Nanobody mutants against ZapA

The target is the cell division protein ZapA from Lacticaseibacillus. The binding site lies mainly along its beta strands, with a neighboring helix at one edge.

Target sequence: MAERKRRFKAVIDGKEYTIIGPGTTAHFEAVTTLLNQRLAALREASPKLTKEDAAVLLAFNALSDQVDQAAAQQKTEEPDA

Starting nanobody: QWQLVESGGGLVQAGGSLRLSCTASGRSISNANFGWYRQTAGNEREWVAYIDKDGDTFWADSVKGRFTISRDNAKNTVYLQMNSLKPEDTAVYYCAAHDSNGEFYIIISVFDSWGQGTPVTVSS

Backbone model:
């Protein structure tokens, strides 16, 4: 079932965004918190990163995690041969 | 890109109504999402309302209950019905469009096509 679409205001890296999409307020708040934690960690590790490069690296890391999770699920879903 | 033309702006007394139109050319709007924005001199554009391809609608708090966004895909047109107008609604109104190709959209930065604007003046 499709989640109801809603408007959500998020503060990410000090800037306010209005985001529209499916999900609960609790879900959007959790994503926003995680985004800010990861951006802060990236800036601590690499203080010279521009905002643009930090956002690209954040996205790359998130997709890398998704690829790793998909690969791990493929191994656990193979039944006895 | 969409080619968008706004119309329907003008002068109206406070408490009155106007209906703005945004007509797209060259492409069907059936897979497009639209927003209305407004701008006063010296200020950034302010989001007003948004409608997705499925007809779901969203509003800024400043216009909730007074403005209604709608679409007519057969006429390739999106409308903004503005009721109970106030002098602070005076602005140039812009429509904007983008293709529906995801689940999440950041208002303002998602749009790749903008109209030229239609001025609205609300006299006290």
């Amino acid at each position: 079932m499709a989640e109801r679409k809603r408007r959500f205001k998020a503060v990410i890296d000090g800037k306010e965004y209005t985001i529209i999409g499916p999900g609960t307020t609790a879900h959007f708040e959790a994503v926003t918190t995680l985004l800010n934690q990861r951006l802060a960690a990236l800036r601590e590790a690499s203080p010279k990163l521009t905002k643009e490069d930090a956002a690209v690296l954040l996205a790359f890391n998130a997709l890398s995690d998704q690829v790793d999770q998909a690969a791990a699920q493929q191994k656990t879903e193979e039944p006895d041969a | 890109q969409w080619q968008l033309v706004e119309s329907g702006g003008g002068l109206v007394q406070a408490g009155g109504s106007l209906r703005l139109s945004c007509t797209a050319s060259g492409r069907s709007i059936s897979n497009a999402n639209f927003g209305w924005y407004r701008q006063t001199a010296g200020n950034e554009r302010e989001w007003v309302a948004y409608i997705d391809k499925d007809g779901d609608t969203f509003w800024a708090d400043s216009v909730k209950g007074r403005f209604t966004i709608s679409r007519d895909n057969a006429k390739n047109t999106v409308y903004l019905q503005m009721n109970s107008l106030k002098p602070e609604d005076t602005a140039v109104y812009y429509c904007a469009a983008h293709d529906s190709n995801g689940e999440f959209y950041i208002i303002i930065s998602v749009f790749d096509s903008w109209g030229q604007g239609t001025p609205v003046t609300v006299s006290s």

Every structure and effect described here is computed, with none measured in the laboratory. Residues are numbered sequentially along each chain, without an antibody scheme.

At the start, the binder's CDR3 loop pairs backbone to backbone with target Thr18 and Ile20. In its CDR2 loop, Asp52, Asp54 and Asp56 form salt bridges with target Lys5. Each mutant is made from and compared with the baseline, the best design so far.

1. Is the mutant carrying Trp59Tyr and Ile107Asn predicted to be the better binder? No, it is predicted to be worse, and both mutations are dropped. Binder Trp59, in CDR2, hydrogen-bonds through its backbone to target Arg7, while binder Ile107, in CDR3, pairs with target Thr18 and rests against Thr18 and Ile20. The mutant cannot be placed reliably, and neither mutation can be blamed alone.

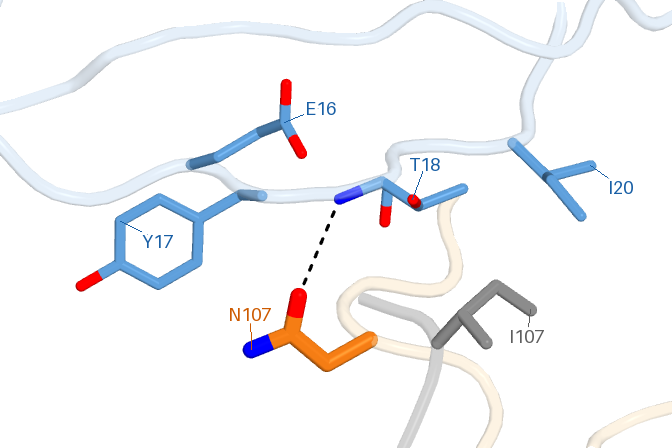
Ile107Asn, with the old side chain gray, the new one orange, and target Glu16, Tyr17, Thr18 and Ile20 blue. Throughout, dashed lines are the polar contacts of just the one model drawn; some don't hold up in repeat predictions, and the text doesn't count them.

2. Does the Phe58Asp mutant bind less or more avidly than the baseline? Less avidly, by prediction, so Phe58 stays. This CDR2 ring lies against target Lys5, Arg6 and Ile20, and the mutant has no dependable pose. Aspartate might seem suited to such basic neighbors, but a broad nonpolar surface probably matters more here.

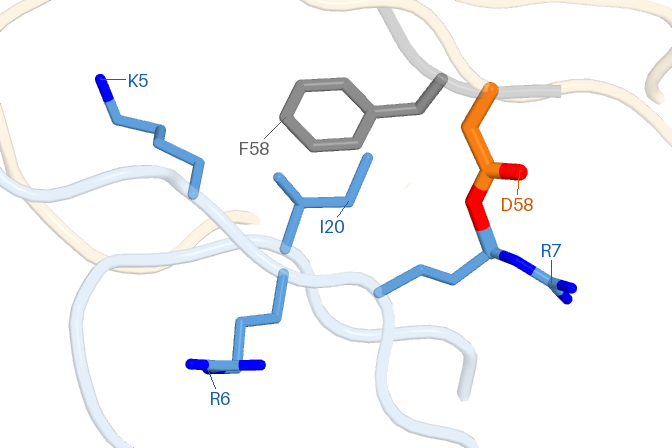
Phe58Asp beside target Lys5, Arg6, Arg7 and Ile20.

3. Does Asp56Asn weaken or strengthen the binder's grip? Neither: the modelled grip is essentially unchanged, and the baseline stands. The neutral amide only grazes target Lys5, where aspartate forms a salt bridge, and binder Asp54 loses its bridge too. The full acidic cluster therefore seems unnecessary.

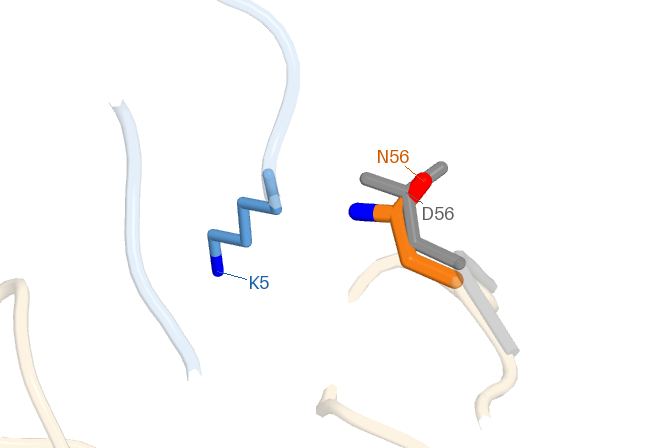
Asp56Asn beside target Lys5.

4. What is the call on Phe104Tyr: keep, cut or indifferent? Keep; predicted binding improves, and this mutant becomes the baseline. Either ring at this CDR3 position nestles against target Ile19, Gly21, Pro22 and Phe28. Tyrosine adds a hydrogen bond to the Pro22 backbone, so its hydroxyl probably supplies a polar anchor while the aromatic fit is preserved.

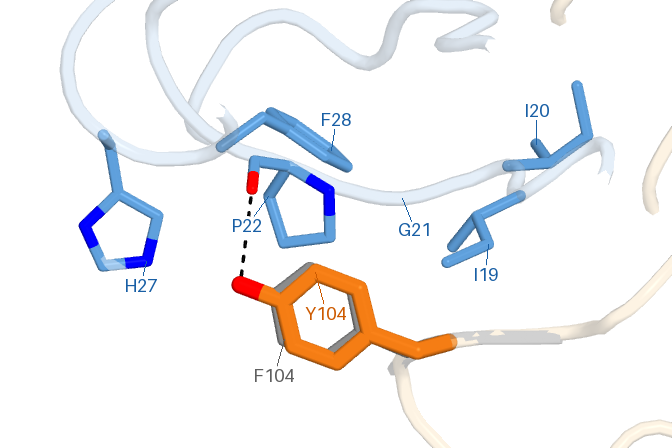
Phe104Tyr among target Ile19, Ile20, Gly21, Pro22, His27 and Phe28.

5. With Tyr104 in the binder, does Phe58Asp strengthen its hold? No, computed binding gets weaker, and the mutation is discarded. In this baseline the ring touches target Lys5, Arg6, Arg7 and Ile20. The mutant again has no trustworthy placement, suggesting that the gain in CDR3 cannot make up for losing this ring.

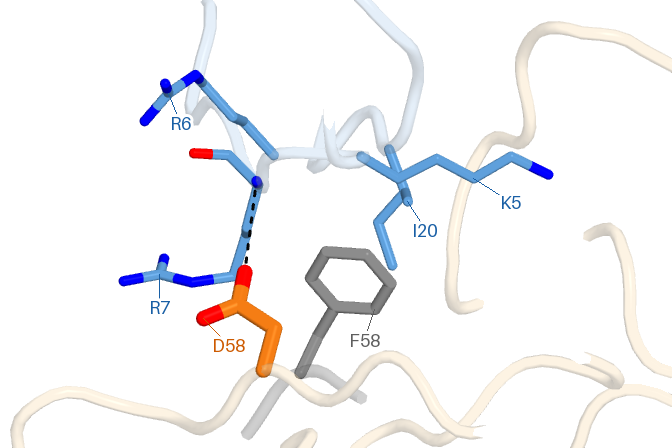
Phe58Asp with target Lys5, Arg6, Arg7 and Ile20.

6. After Glu103Asp and Ile108Asp, how well does the nanobody bind? Far better than before, according to the prediction, and both CDR3 mutations enter the baseline. The shorter acid at 103 still leans on target Pro22. Binder Ile108 has no stable contact, whereas Asp108 hydrogen-bonds to the backbone of target Thr18. Meanwhile, binder Phe58 loses touch with target Arg7, and binder Asp61 loses a salt bridge to target Lys9. The new hydrogen bond is a plausible contributor, but neither mutation is tested alone.

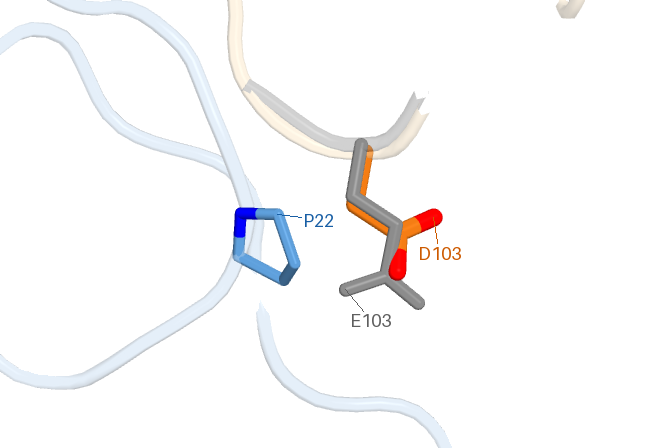
Glu103Asp beside target Pro22.

7. Is the Asp108Asn mutant predicted to be the better binder? No, it is predicted to be comparable, so Asp108 remains. Asparagine keeps the bond to the target's Thr18 backbone, adds one to its Glu16 backbone, and sits against its Tyr17 and Thr18. The extra contacts bring no clear benefit, and a negative charge appears optional here.

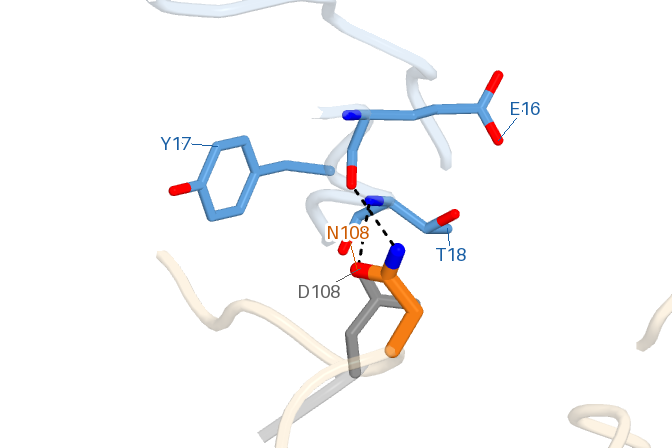
Asp108Asn alongside target Glu16, Tyr17 and Thr18.

8. Does the Tyr105Leu mutant bind less or more avidly than the baseline? About equally in the prediction, and it is not adopted. This CDR3 position keeps its backbone bond with target Ile20, which leucine also touches. Binder Tyr104 gains a hydrogen bond to target His27, while binder Asp54 and Asp56 lose their bridges to target Lys5. These changes may offset each other.

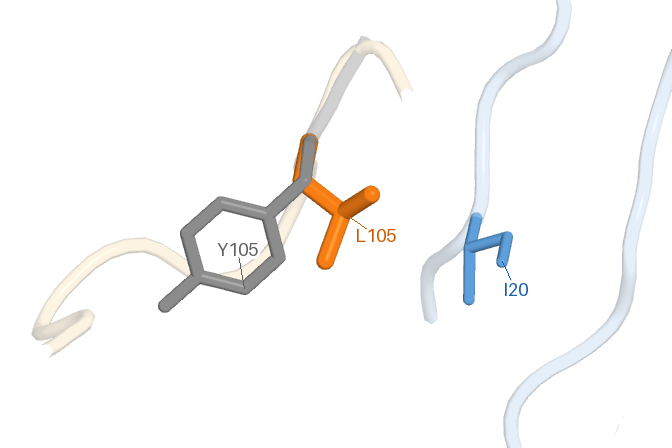
Tyr105Leu beside target Ile20.

9. Does Ile106Thr weaken or strengthen the grip? It greatly weakens the predicted grip, so Ile106 stays in CDR3. Isoleucine lies against target Tyr17, whereas threonine pairs its backbone with target Ile20 in a shifted pose. Binder Tyr105 now meets target Ile19, Gly21 and Pro22, and the losses include binder Asp61's salt bridge to target Arg7. A smaller, more polar side chain probably fails to hold the loop in register.

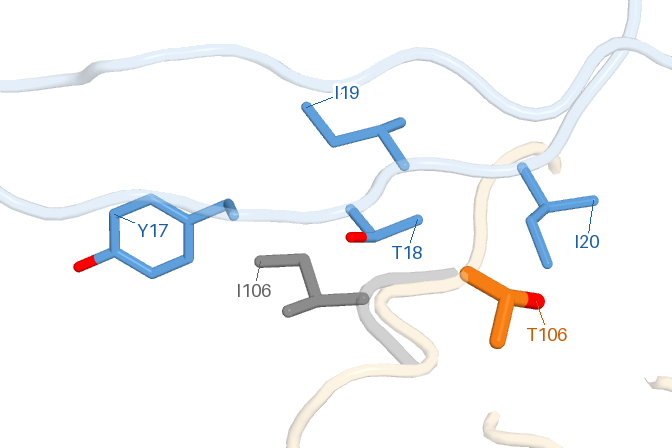
Ile106Thr with target Tyr17, Thr18, Ile19 and Ile20.

10. Keep, cut or indifferent for Tyr105Lys? Cut; computed binding worsens. The backbone bond to target Ile20 survives, binder Tyr104 gains a hydrogen bond to target His27, and binder Asp108 gains contacts with target Tyr17 and Thr18. These contacts do not explain the decline.

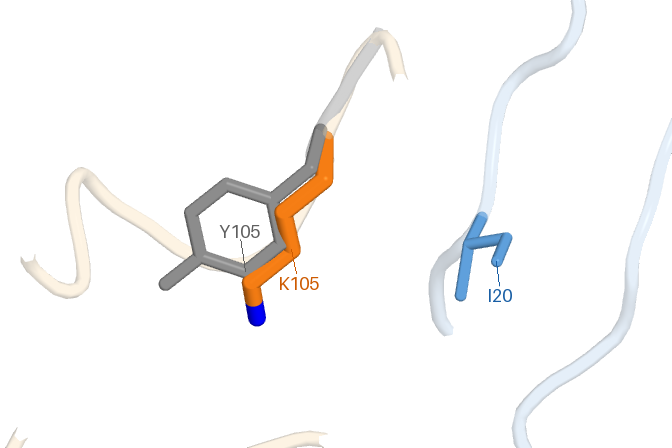
Tyr105Lys beside target Ile20.

11. Does Tyr105His strengthen the binder's hold? No, predicted binding stays roughly level, and the baseline is unchanged. Histidine preserves the backbone bond to target Ile20, while binder Asp108 settles against target Tyr17 and Thr18. As with leucine, the result suggests that tyrosine itself is not essential.

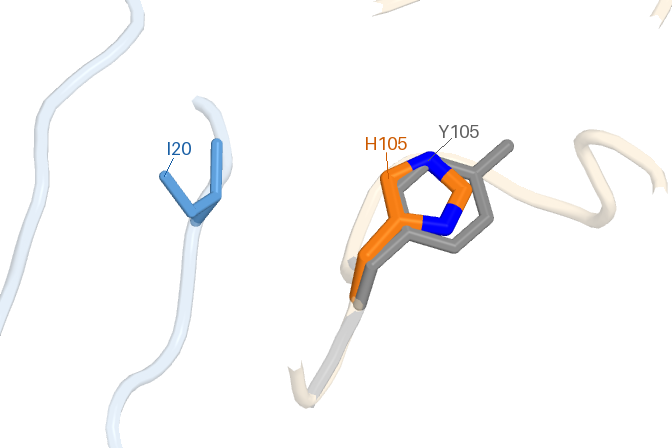
Tyr105His beside target Ile20.

12. After Phe58Asp and Tyr105Phe, how well does the nanobody bind? It is expected to bind less well, so neither is kept. Binder Phe105 retains the backbone bond to target Ile20 and reaches target Lys5. Binder Asp58 merely brushes target Arg7, giving up the ring's contacts, and binder Asp54 and Asp56 lose their bridges to Lys5. Phe58Asp is the likelier cause, given its results alone.

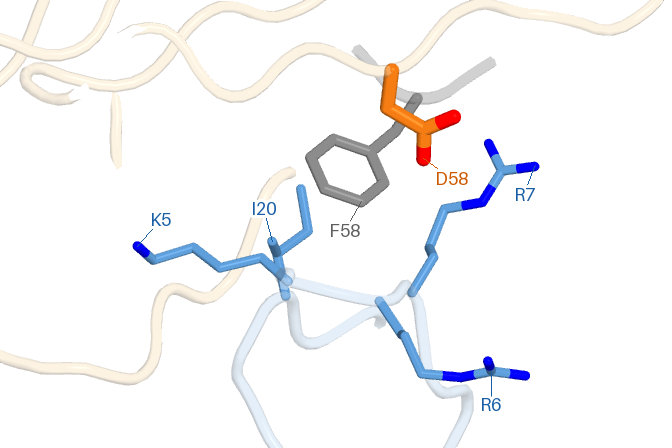
Phe58Asp near target Lys5, Arg6, Arg7 and Ile20.

13. Is the Ser109Phe mutant predicted to be the better binder? Yes, and it becomes the baseline. Serine at this CDR3 position makes no lasting contact, but phenylalanine reaches target Tyr17. Binder Asp108 now touches that tyrosine too, although binder Tyr104 loses contact with target Ile19. Covering more of Tyr17 with a nonpolar ring probably accounts for the gain.

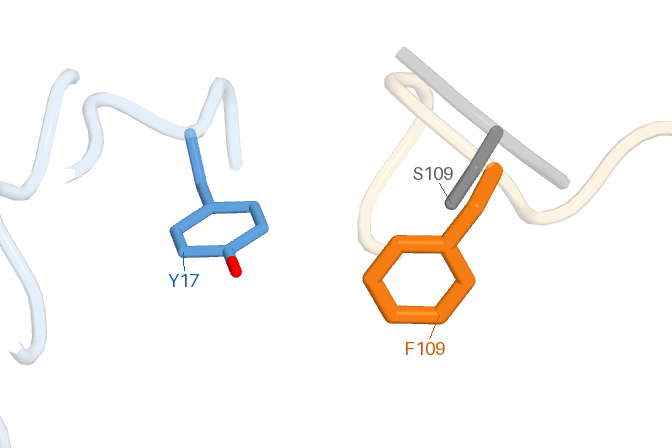
Ser109Phe beside target Tyr17.

14. Does the Tyr105Pro mutant bind less or more avidly than the baseline? Far less avidly, by prediction, and it is set aside. The backbone bond to target Ile20 persists, but binder Asp103 parts from target Pro22. Binder Tyr104 also loses its contact with target Gly21 and its hydrogen bond to Pro22. Proline restricts backbone geometry, which may pull these neighbors out of place.

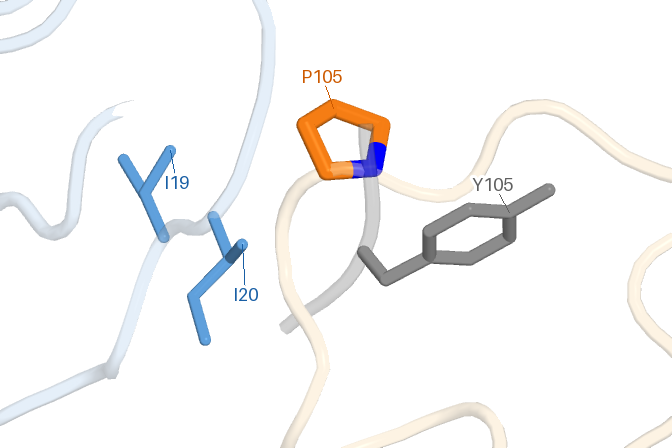
Tyr105Pro with target Ile19 and Ile20.

15. Does Ile106Gln weaken or strengthen the grip? It sharply weakens the modelled grip and is rejected. As with threonine, the pose shifts, contact with target Tyr17 gives way to backbone pairing with target Ile20, and binder Tyr105 moves against target Ile19, Gly21 and Pro22. Binder Trp59 and Asp61 lose their bonds to target Arg7. Since polar residues of different lengths behave alike, nonpolar character appears to matter.

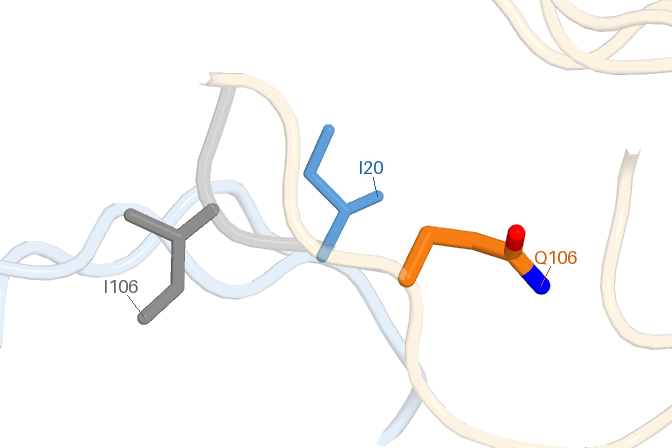
Ile106Gln near target Ile20, with the old binder laid onto the new pose.

16. What is the call on Ile106Glu with Asp108Tyr: keep, cut or indifferent? Cut; predicted binding is far worse. Both original residues touch target Tyr17, and binder Asp108 also bonds to the target's Thr18 backbone. No reliable arrangement emerges for the mutant. A charge at 106 fits the trouble seen with polar residues there, but the two effects cannot be separated.

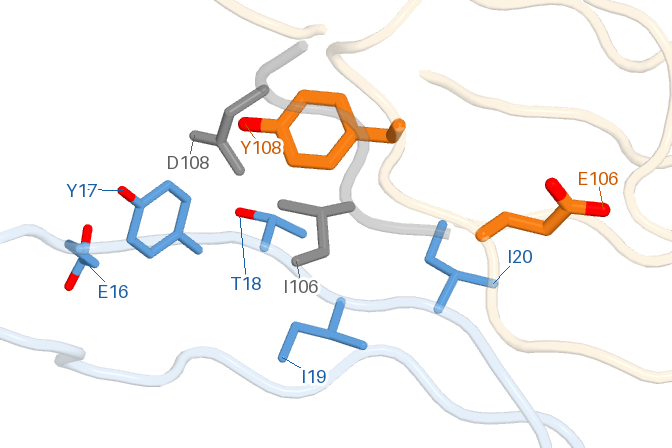
Asp108Tyr and Ile106Glu laid onto the earlier design's pose, with target Glu16 through Ile20.

The best design overall is mutant 13, which carries Glu103Asp, Phe104Tyr, Ile108Asp and Ser109Phe. It is predicted to bind far better than the start, with moderate confidence in its modelled interface.

Final nanobody: QWQLVESGGGLVQAGGSLRLSCTASGRSISNANFGWYRQTAGNEREWVAYIDKDGDTFWADSVKGRFTISRDNAKNTVYLQMNSLKPEDTAVYYCAAHDSNGDYYIIDFVFDSWGQGTPVTVSS

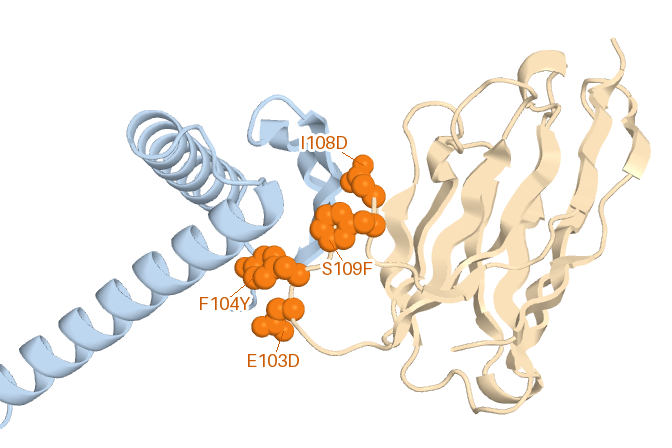
The final complex, with the target pale blue, the binder pale orange and side chains that differ from the start as orange spheres.

The predictions favor a binder whose CDR3 backbone, at 105 and 107, pairs with target Ile20 and Thr18. Around that pairing, they favor nonpolar Ile106 and Phe109 against target Tyr17, and Tyr104 for its ring and its hydrogen bond to target Pro22. A small hydrogen-bonding residue, aspartate or asparagine, suits binder position 108, though its benefit is seen only together with Asp103. In CDR2, they favor aromatic Phe58 against target Lys5, Arg6 and Ile20, while the charge on binder Asp56 appears dispensable.

Binder position 105 accepts tyrosine, leucine or histidine. The predictions disfavor lysine and especially proline there, along with aspartate at 58 and polar replacements for Ile106.